Student: The target is a TonB-dependent receptor from Rhodanobacteraceae, possibly just one domain of it.

Target sequence: MTNISGKTTNGFTYEGEYELIHADRVRWSATYRRDGIFFGMRHGGINELLGVSPGEVQQVVMDDIEFTWTQAG

Starting antibody Fv, heavy chain (HC) and light chain (LC): VH: DVHLQESGPGLVKPSQSLSLTCYVTGYSITRDGLLTWIRQFPGNKLEWMGYINFNGYTDYNPSLKNRISITRDTSKNQFFLKLNSVTAEDTASYYCAAQFLEGGKLSEYWGQGTTLTVSS VL: QIVLTQSPAIMSASPGEKVTLTCSASSTISSDALYWYQQKPGSSPKLWIYSTSNLASGVPARFSGSGSGTSYSLTISSLEAEDGASYFCHQYSSFSFTFGGGTKLEIK

Predicted complex (target, then binder):
Amino acid sequence: MTNISGKTTNGFTYEGEYELIHADRVRWSATYRRDGIFFGMRHGGINELLGVSPGEVQQVVMDDIEFTWTQAG
Amino acid sequence: DVHLQESGPGLVKPSQSLSLTCYVTGYSITRDGLLTWIRQFPGNKLEWMGYINFNGYTDYNPSLKNRISITRDTSKNQFFLKLNSVTAEDTASYYCAAQFLEGGKLSEYWGQGTTLTVSS
Amino acid sequence: QIVLTQSPAIMSASPGEKVTLTCSASSTISSDALYWYQQKPGSSPKLWIYSTSNLASGVPARFSGSGSGTSYSLTISSLEAEDGASYFCHQYSSFSFTFGGGTKLEIK
């Protein structure tokens, strides 16, 4: 398990973790806060990491976590 | 208003597959939510079965992983449960649920549940 | 897998009493991941408290939640007849998704 944290473009912070499964699949969980206040928790993942190098996995996961919370807009 | 409703066969024979549909109104399943299947056994014990999130990613209870599939049809605003190779131990009430943010608070809506009996 | 234990399975109390329901985890869980559900006979469970202490929409202010680590509780400050129900704790830390066995709260 790998711990991660970051910010969303709509002003939330997140703390989460992810797990690489069979070298090509990821599952993650994240908790989203703003100004120290809990807003929600999400679970998700990426079914296929084709063409993603080991050094790129964390950024791909962070992008998915952040997209999950920012919604299309 | 958000509403979920399960639909399924009611009775299934051992070794067959169970297929359930969750009909969702008042909420688009492509939004930020988490869509789950939960079952409740005789005696009231609850078991989380699995989820599909708004991006279509799925994860399942390890005890069911070899027999379960959760899918969705976003054009119909529906998601589905398939459970293969059922036995009498799969007799339960099956619920679908959706979790998402409303007004800065976490909300969760459940269907009324549908009873499945596995009997020869 | 993380086991959630709720004991006793049945508890009785009178209107106006303070009631505390407990949920013990077999190992430490994140308080962000600890939820409570209320279920009345013939109805589906309803999300009641999320992330240990946040009341879901429509939940009366007499309810509160607390805890951390392996020990969590739901408290009703002054019991009302309508609070008779089964209460379940639920968690999904570290990709584990489990429910407690529930406590049935009966009104005397």
């Amino acid at each position: 398990m790998t711990n991660i944290s970051g910010k969303t473009t709509n002003g939330f912070t997140y703390e989460g973790e992810y797990e690489l499964i069979h070298a090509d699949r990821v599952r993650w969980s994240a908790t989203y806060r703003r100004d120290g206040i809990f807003f929600g928790m999400r679970h998700g993942g990426i079914n296929e990491l084709l063409g993603v190098s080991p050094g790129e996995v964390q950024q791909v996961v962070m992008d998915d976590i952040e997209f999950t919370w920012t919604q299309a807009g | 208003d958000v509403h979920l409703q399960e639909s399924g066969p009611g009775l299934v024979k051992p070794s067959q597959s169970l297929s359930l549909t969750c009909y969702v109104t008042g909420y688009s399943i492509t939004r930020d939510g988490l869509l789950t299947w939960i079952r409740q056994f005789p005696g009231n014990k609850l078991e989380w079965m699995g989820y599909i999130n708004f991006n279509g990613y799925t994860d399942y209870n390890p005890s069911l992983k070899n027999r379960i599939s959760i899918t969705r049809d976003t054009s119909k605003n529906q998601f589905f449960l398939k459970l293969n190779s059922v036995t009498a131990e799969d007799t339960a009430s099956y619920y679908c649920a959706a979790q998402f943010l409303e007004g800065g608070k976490l909300s969760e809506y459940w269907g009324q549940g549908t009873t499945l009996t596995v009997s020869s | 897998q993380i086991v959630l234990t709720q004991s006793p399975a049945i508890m009785s109390a009178s209107p106006g009493e303070k009631v505390t329901l407990t949920c013990s985890a077999s190992s430490t869980i994140s308080s962000d991941a600890l939820y409570w559900y209320q279920q009345k006979p013939g109805s589906s469970p309803k999300l009641w408290i999320y992330s240990t202490s946040n009341l879901a929409s429509g939940v009366p202010a007499r309810f509160s939640g607390s805890g951390s680590g392996t020990s969590y509780s739901l408290t009703i400050s002054s019991l009302e007849a309508e609070d008779g129900a089964s209460y379940f704790c639920h968690q999904y830390s570290s990709f584990s998704f489990t429910f407690g066995g529930g406590t049935k709260l009966e009104i005397k």

Tutor: All structures and binding outcomes here are computational predictions, and none has been measured.

Student: Numbering each chain sequentially, HC Asp32 in CDR-H1 makes a backbone hydrogen bond to target Arg42. Does Asp32Pro weaken binding?

Tutor: Yes, it is predicted to. Proline packs against target Phe67 and Thr68, but the Arg42 bond disappears and the pose shifts. Its rigid backbone may suit this loop poorly. The starting design remains the template, our best so far.

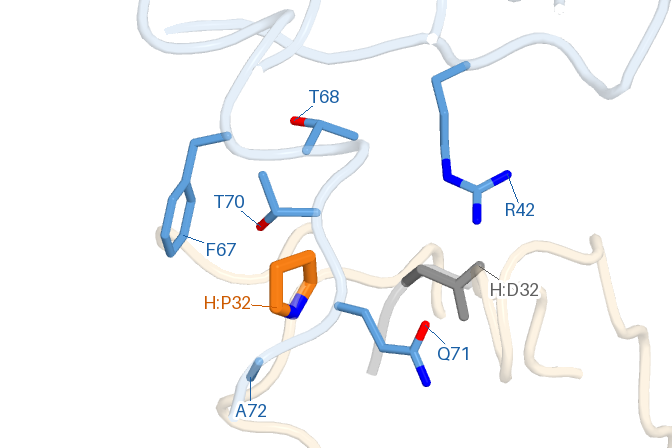
HC Asp32Pro near target Arg42, Phe67 and Thr68, with the old side chain gray, the new one orange and target residues blue. In every panel, a dashed line is a polar contact in that particular model; the text follows the consensus of the predictions, so the two can differ.

Student: HC Tyr57 in CDR-H2 lies across target Gly44, Gly45, Ile46 and Asn47. Does Tyr57Asp improve or worsen binding?

Tutor: It greatly worsens predicted binding, and no reliable pose emerges. Glycines leave the backbone exposed, and a flat ring probably covers it better than a short, charged side chain.

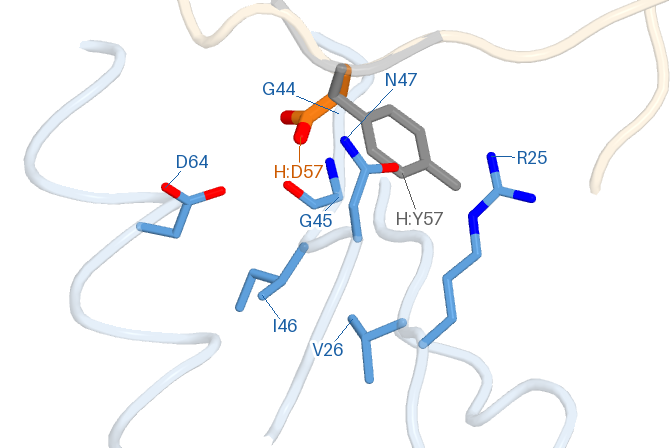
HC Tyr57Asp, laid onto the earlier design's pose, beside target Gly44 through Asn47.

Student: HC Leu34 in CDR-H1 has no consistent target contact. Where does Leu34Glu stand relative to the template?

Tutor: Ahead, in the predictions. Glutamate packs against target Arg42 and His43 and hydrogen-bonds to the histidine's backbone and side chain. It likely supplies polar partners that leucine cannot. This becomes the template.

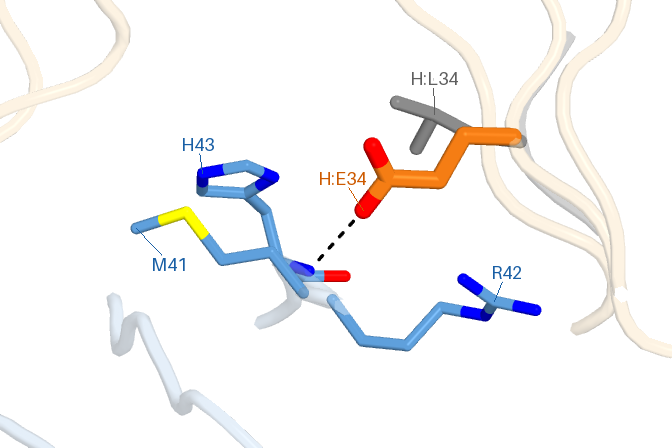
HC Leu34Glu with target Met41, Arg42 and His43.

Student: HC Tyr57 now also hydrogen-bonds to target Arg25, while HC Leu106 in CDR-H3 grazes target Phe39 and Arg42. How does Tyr57Ser with Leu106Gln compare?

Tutor: It probably underperforms the template. Glutamine hydrogen-bonds to target Phe39, Met41 and Arg42, but serine only brushes target Gly45, and HC Asp32 loses a salt bridge to Arg42. The missing ring may outweigh the new bonds, though the two effects cannot be separated.

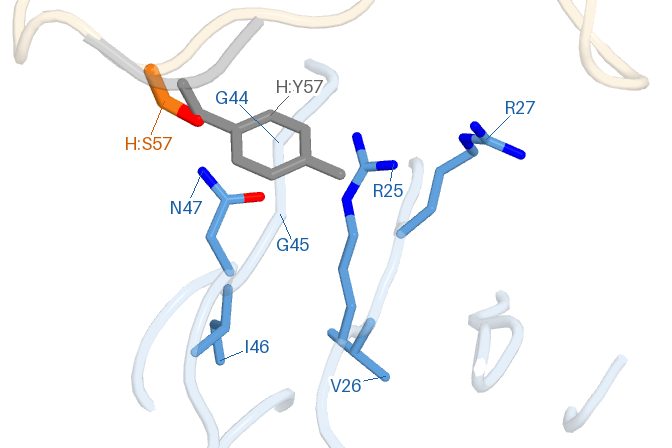
HC Tyr57Ser with target Arg25 and Gly44 through Asn47.

Student: HC Asn55 in CDR-H2 sits just within reach of target Asp64, Phe67 and Thr68, on a helix. Is Asn55Lys worse at binding?

Tutor: No, they are predicted to be comparable. Lysine forms a salt bridge with Asp64 and leans on Phe67, but HC Tyr57 loses touch with target Ile46. Gains and losses may cancel, so the template stays.

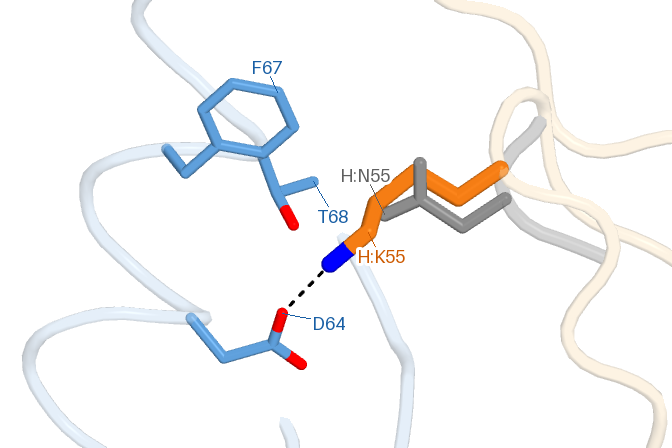
HC Asn55Lys with target Asp64, Phe67 and Thr68.

Student: Suppose HC Asn55Lys comes with HC Tyr57Phe, removing the hydroxyl from the ring that bonds to target Arg25. Is that harmful or helpful?

Tutor: Helpful, by prediction. Lysine again pairs with target Asp64, while phenylalanine keeps the Gly44 to Asn47 contacts and packs against target Arg25 and Arg27. Since lysine alone is neutral, the gain likely comes from phenylalanine or the combination. Both enter the template.

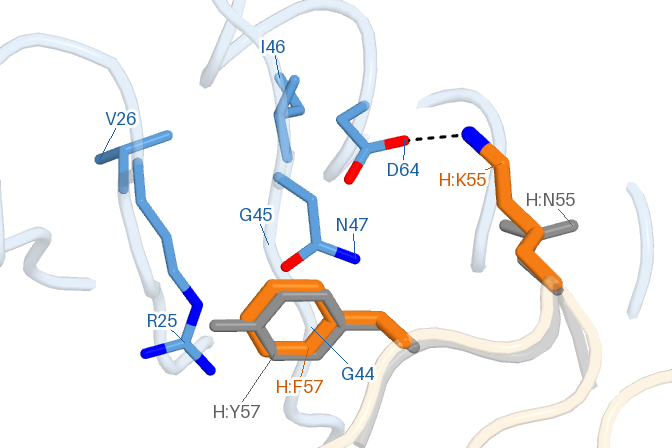
HC Tyr57Phe and Asn55Lys with target Arg25, Gly44, Gly45 and Asp64.

Student: HC Tyr51 in CDR-H2 rests on target His43 and hydrogen-bonds to the backbone of target Gly44. Does Tyr51Leu weaken binding?

Tutor: Yes, in the model. Leucine hardly reaches His43 and has no hydroxyl for Gly44, so this position probably needs tyrosine's reach and polar tip.

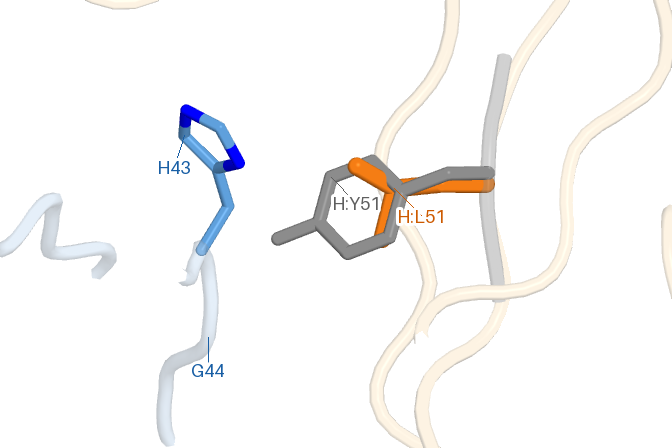
HC Tyr51Leu with target His43 and Gly44.

Student: LC Asn54 in CDR-L2 makes no lasting contact, and LC Ser94 in CDR-L3 has a backbone hydrogen bond to target Glu17. Do Asn54Val and Ser94Trp together improve or worsen binding?

Tutor: They worsen predicted binding. Valine also stays off the target, and tryptophan trades the Glu17 bond for contact with target Met1. That may be a poor exchange, though an indirect effect of valine is possible.

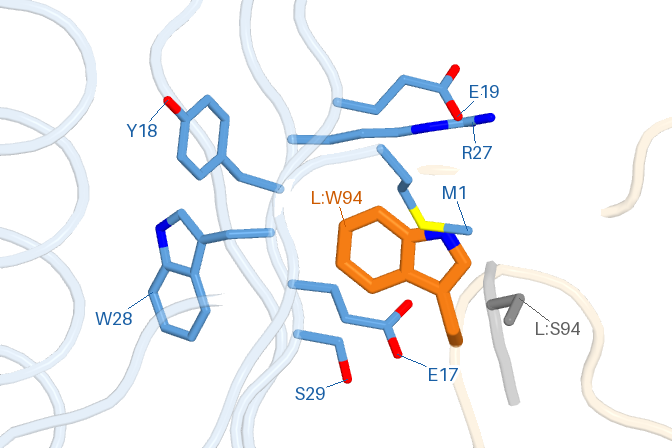
LC Ser94Trp with target Met1 and Glu17.

Student: HC Phe57 covers the target's glycine stretch, and LC Phe95 in CDR-L3 touches target Met1, Glu17, Arg27, Trp28 and Ser29. Where does HC Phe57Asn with LC Phe95Trp stand?

Tutor: Far behind the template, as computed. Tryptophan adds target Tyr18 and Glu19 and a hydrogen bond to the Trp28 backbone, but asparagine holds only target Gly45. Losing the ring at HC 57 is the likelier cause, although tryptophan is not tested alone.

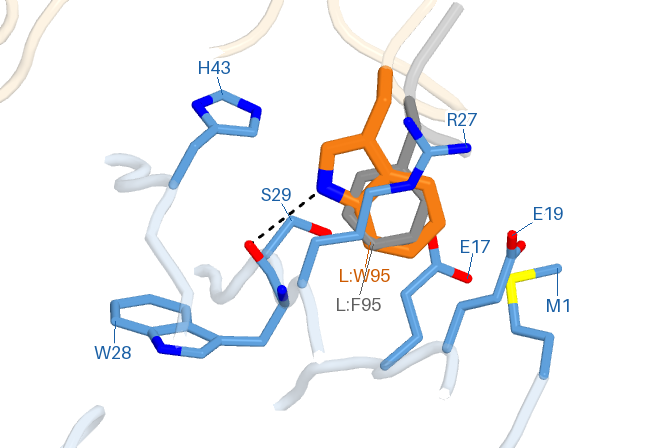
LC Phe95Trp with target Glu17, Glu19, Arg27 and Trp28.

Student: Take LC Ser94, bonded to target Glu17, and LC Phe95, spread over the strands beside it. How does Ser94Asn with Phe95Asp compare?

Tutor: It probably underperforms the template. Asparagine touches target Met1 and Ser29 without the Glu17 bond, and aspartate merely skims target Arg27. An opposite charge nearby seems a poor replacement for broad aromatic packing, but either substitution could contribute.

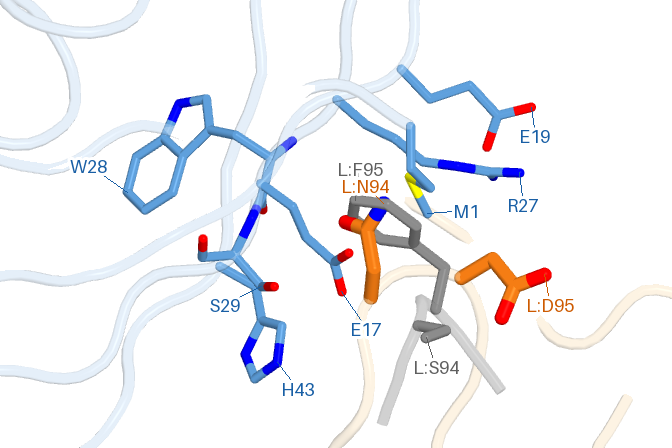
LC Phe95Asp and Ser94Asn with target Met1, Glu17, Arg27 and Ser29.

Student: LC Asp32 in CDR-L1 contacts target Thr31 and Phe38 and forms a salt bridge with target Arg33. HC Phe57 lies against target Arg25 and Arg27. Is LC Asp32Ala with HC Phe57Arg worse?

Tutor: Yes, it is predicted to be far worse, with no dependable pose. Plausibly, alanine forfeits the salt bridge while arginine replaces the ring with a positive charge near two others.

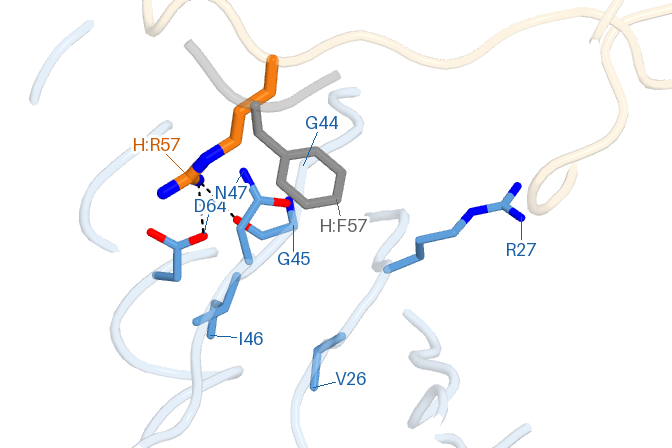
HC Phe57Arg with target Arg27 and Gly44 through Asn47.

Student: LC Tyr92 in CDR-L3 packs against target Met41 and His43. Is Tyr92Leu harmful or helpful when HC Phe57Tyr also restores the hydroxyl by the glycine stretch?

Tutor: The pair looks harmful in the predictions. Tyrosine regains the hydrogen bond to target Arg25 but gives up packing on Arg25 and Arg27, and leucine keeps only His43. Either loss could be responsible.

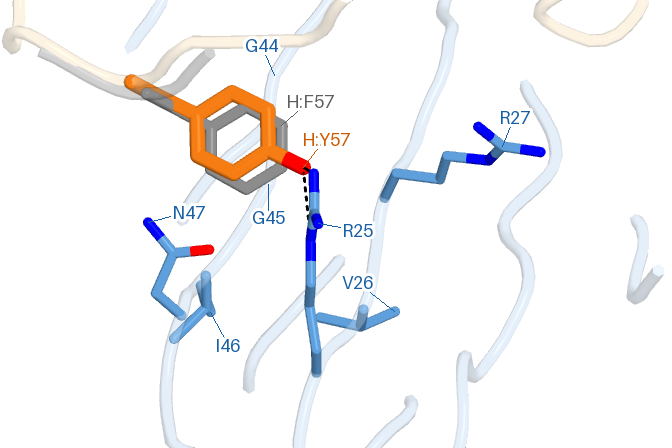
HC Phe57Tyr with target Arg25, Arg27 and Gly44 through Asn47.

Student: In this template, HC Asp32 touches target Ala72 as well as making its backbone bond to target Arg42. Does Asp32Pro weaken binding here?

Tutor: Yes, the predicted loss is large. Proline contacts target Gln71 and Ala72, but the Arg42 bond goes, as does one from HC Asn53 to the target His43 backbone. Again, proline seems to disturb the loop's hold on this strand.

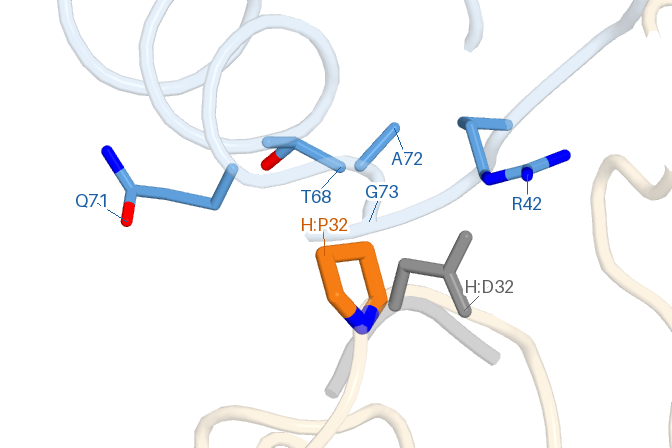
HC Asp32Pro with target Arg42, Gln71 and Ala72.

Student: With HC Asp32 still on target Arg42 and HC Phe57 across the glycines, does Asp32Gln plus Phe57Thr improve or worsen binding?

Tutor: It is expected to worsen it greatly. Glutamine still hydrogen-bonds to Arg42, but threonine touches only target Gly45, and LC Tyr92 and Phe95 each lose a contact. This fits a need for a ring at HC 57, without clearing glutamine.

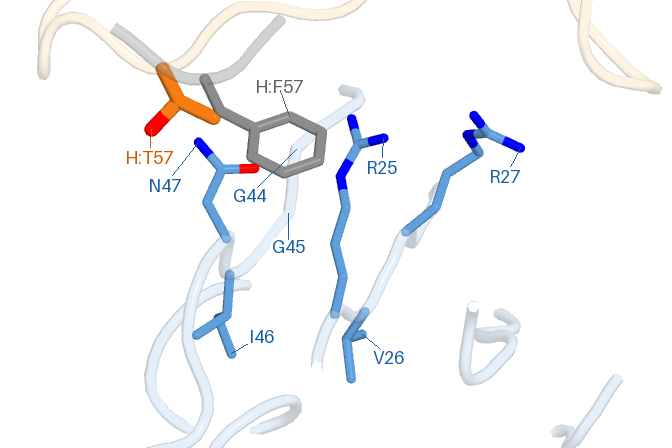
HC Phe57Thr with target Arg25, Arg27 and Gly44 through Asn47.

Student: HC Thr58 in CDR-H2 bonds through its backbone to target Arg25, and LC Tyr35 in CDR-L1 lightly touches target Phe38 and Met41. Where does HC Thr58Gln with LC Tyr35Val stand?

Tutor: Level with the template in predicted binding, so neither is kept. Glutamine preserves the backbone bond, while valine has no stable target contact. Both original side chains seem to contribute little.

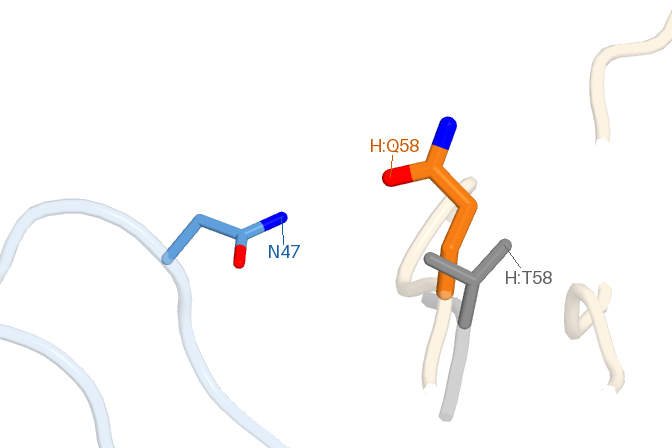
HC Thr58Gln with target Asn47.

Student: HC Lys55 pairs with target Asp64 and touches target Phe67, while HC Gln99 in CDR-H3 hydrogen-bonds to target Arg42. How does Lys55Tyr with Gln99Asp compare?

Tutor: It probably outperforms the template. Tyrosine packs against Asp64 and hydrogen-bonds to both it and the target Gly45 backbone. Aspartate gives Arg42 a salt bridge and a backbone hydrogen bond. Bridging strand and helix could help, as could matching the arginine's charge, but the credit cannot be divided. Both are kept.

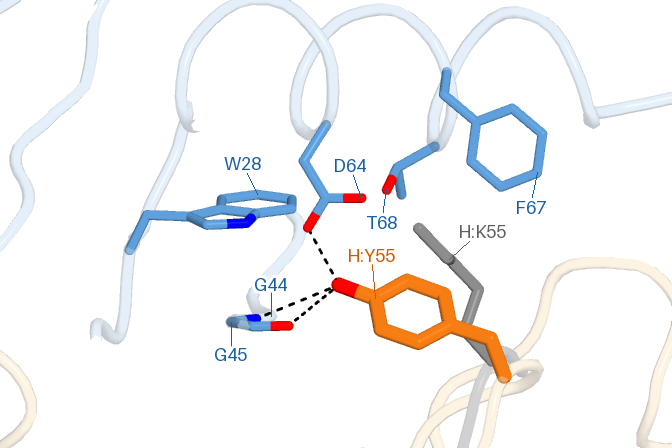
HC Lys55Tyr with target Gly45, Asp64 and Phe67.

Student: Which design is best overall?

Tutor: That last variant, with a confidently modelled interface and far better predicted binding than the start. It carries HC Leu34Glu, Asn55Tyr, Tyr57Phe and Gln99Asp, with the LC unchanged.

Final sequence: VH: DVHLQESGPGLVKPSQSLSLTCYVTGYSITRDGELTWIRQFPGNKLEWMGYINFYGFTDYNPSLKNRISITRDTSKNQFFLKLNSVTAEDTASYYCAADFLEGGKLSEYWGQGTTLTVSS VL: QIVLTQSPAIMSASPGEKVTLTCSASSTISSDALYWYQQKPGSSPKLWIYSTSNLASGVPARFSGSGSGTSYSLTISSLEAEDGASYFCHQYSSFSFTFGGGTKLEIK

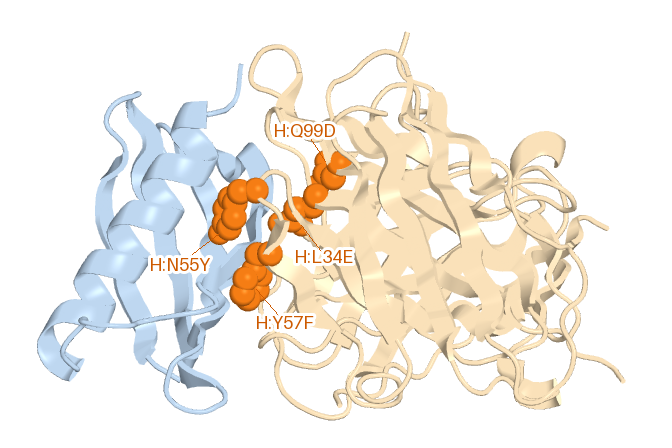
The whole final complex, with the target pale blue, the binder pale orange and side chains that differ from the start as orange spheres.

Student: What does this target want from a binder?

Tutor: The predictions favor acidic and aromatic side chains along the target strand from Arg42 to Ile46. HC Glu34 bonds to target His43, the only gain traced to a single substitution, and HC Asp99 pairs with target Arg42. HC Tyr51 reaches target His43 and Gly44, HC Phe57 covers the glycines, and HC Tyr55 links them to target Asp64.

Around that core, the best model keeps rings at LC 92 and 95, with HC Asp59 facing target Arg25 and Arg27 and LC Asp32 facing target Arg33, though none of these is tested alone. HC 58 and LC 35 appear tolerant.

The predictions argue against proline at HC 32, leucine at HC 51 and, most consistently, any of the small, polar or charged replacements for the ring at HC 57, even when a partner substitution adds contacts elsewhere.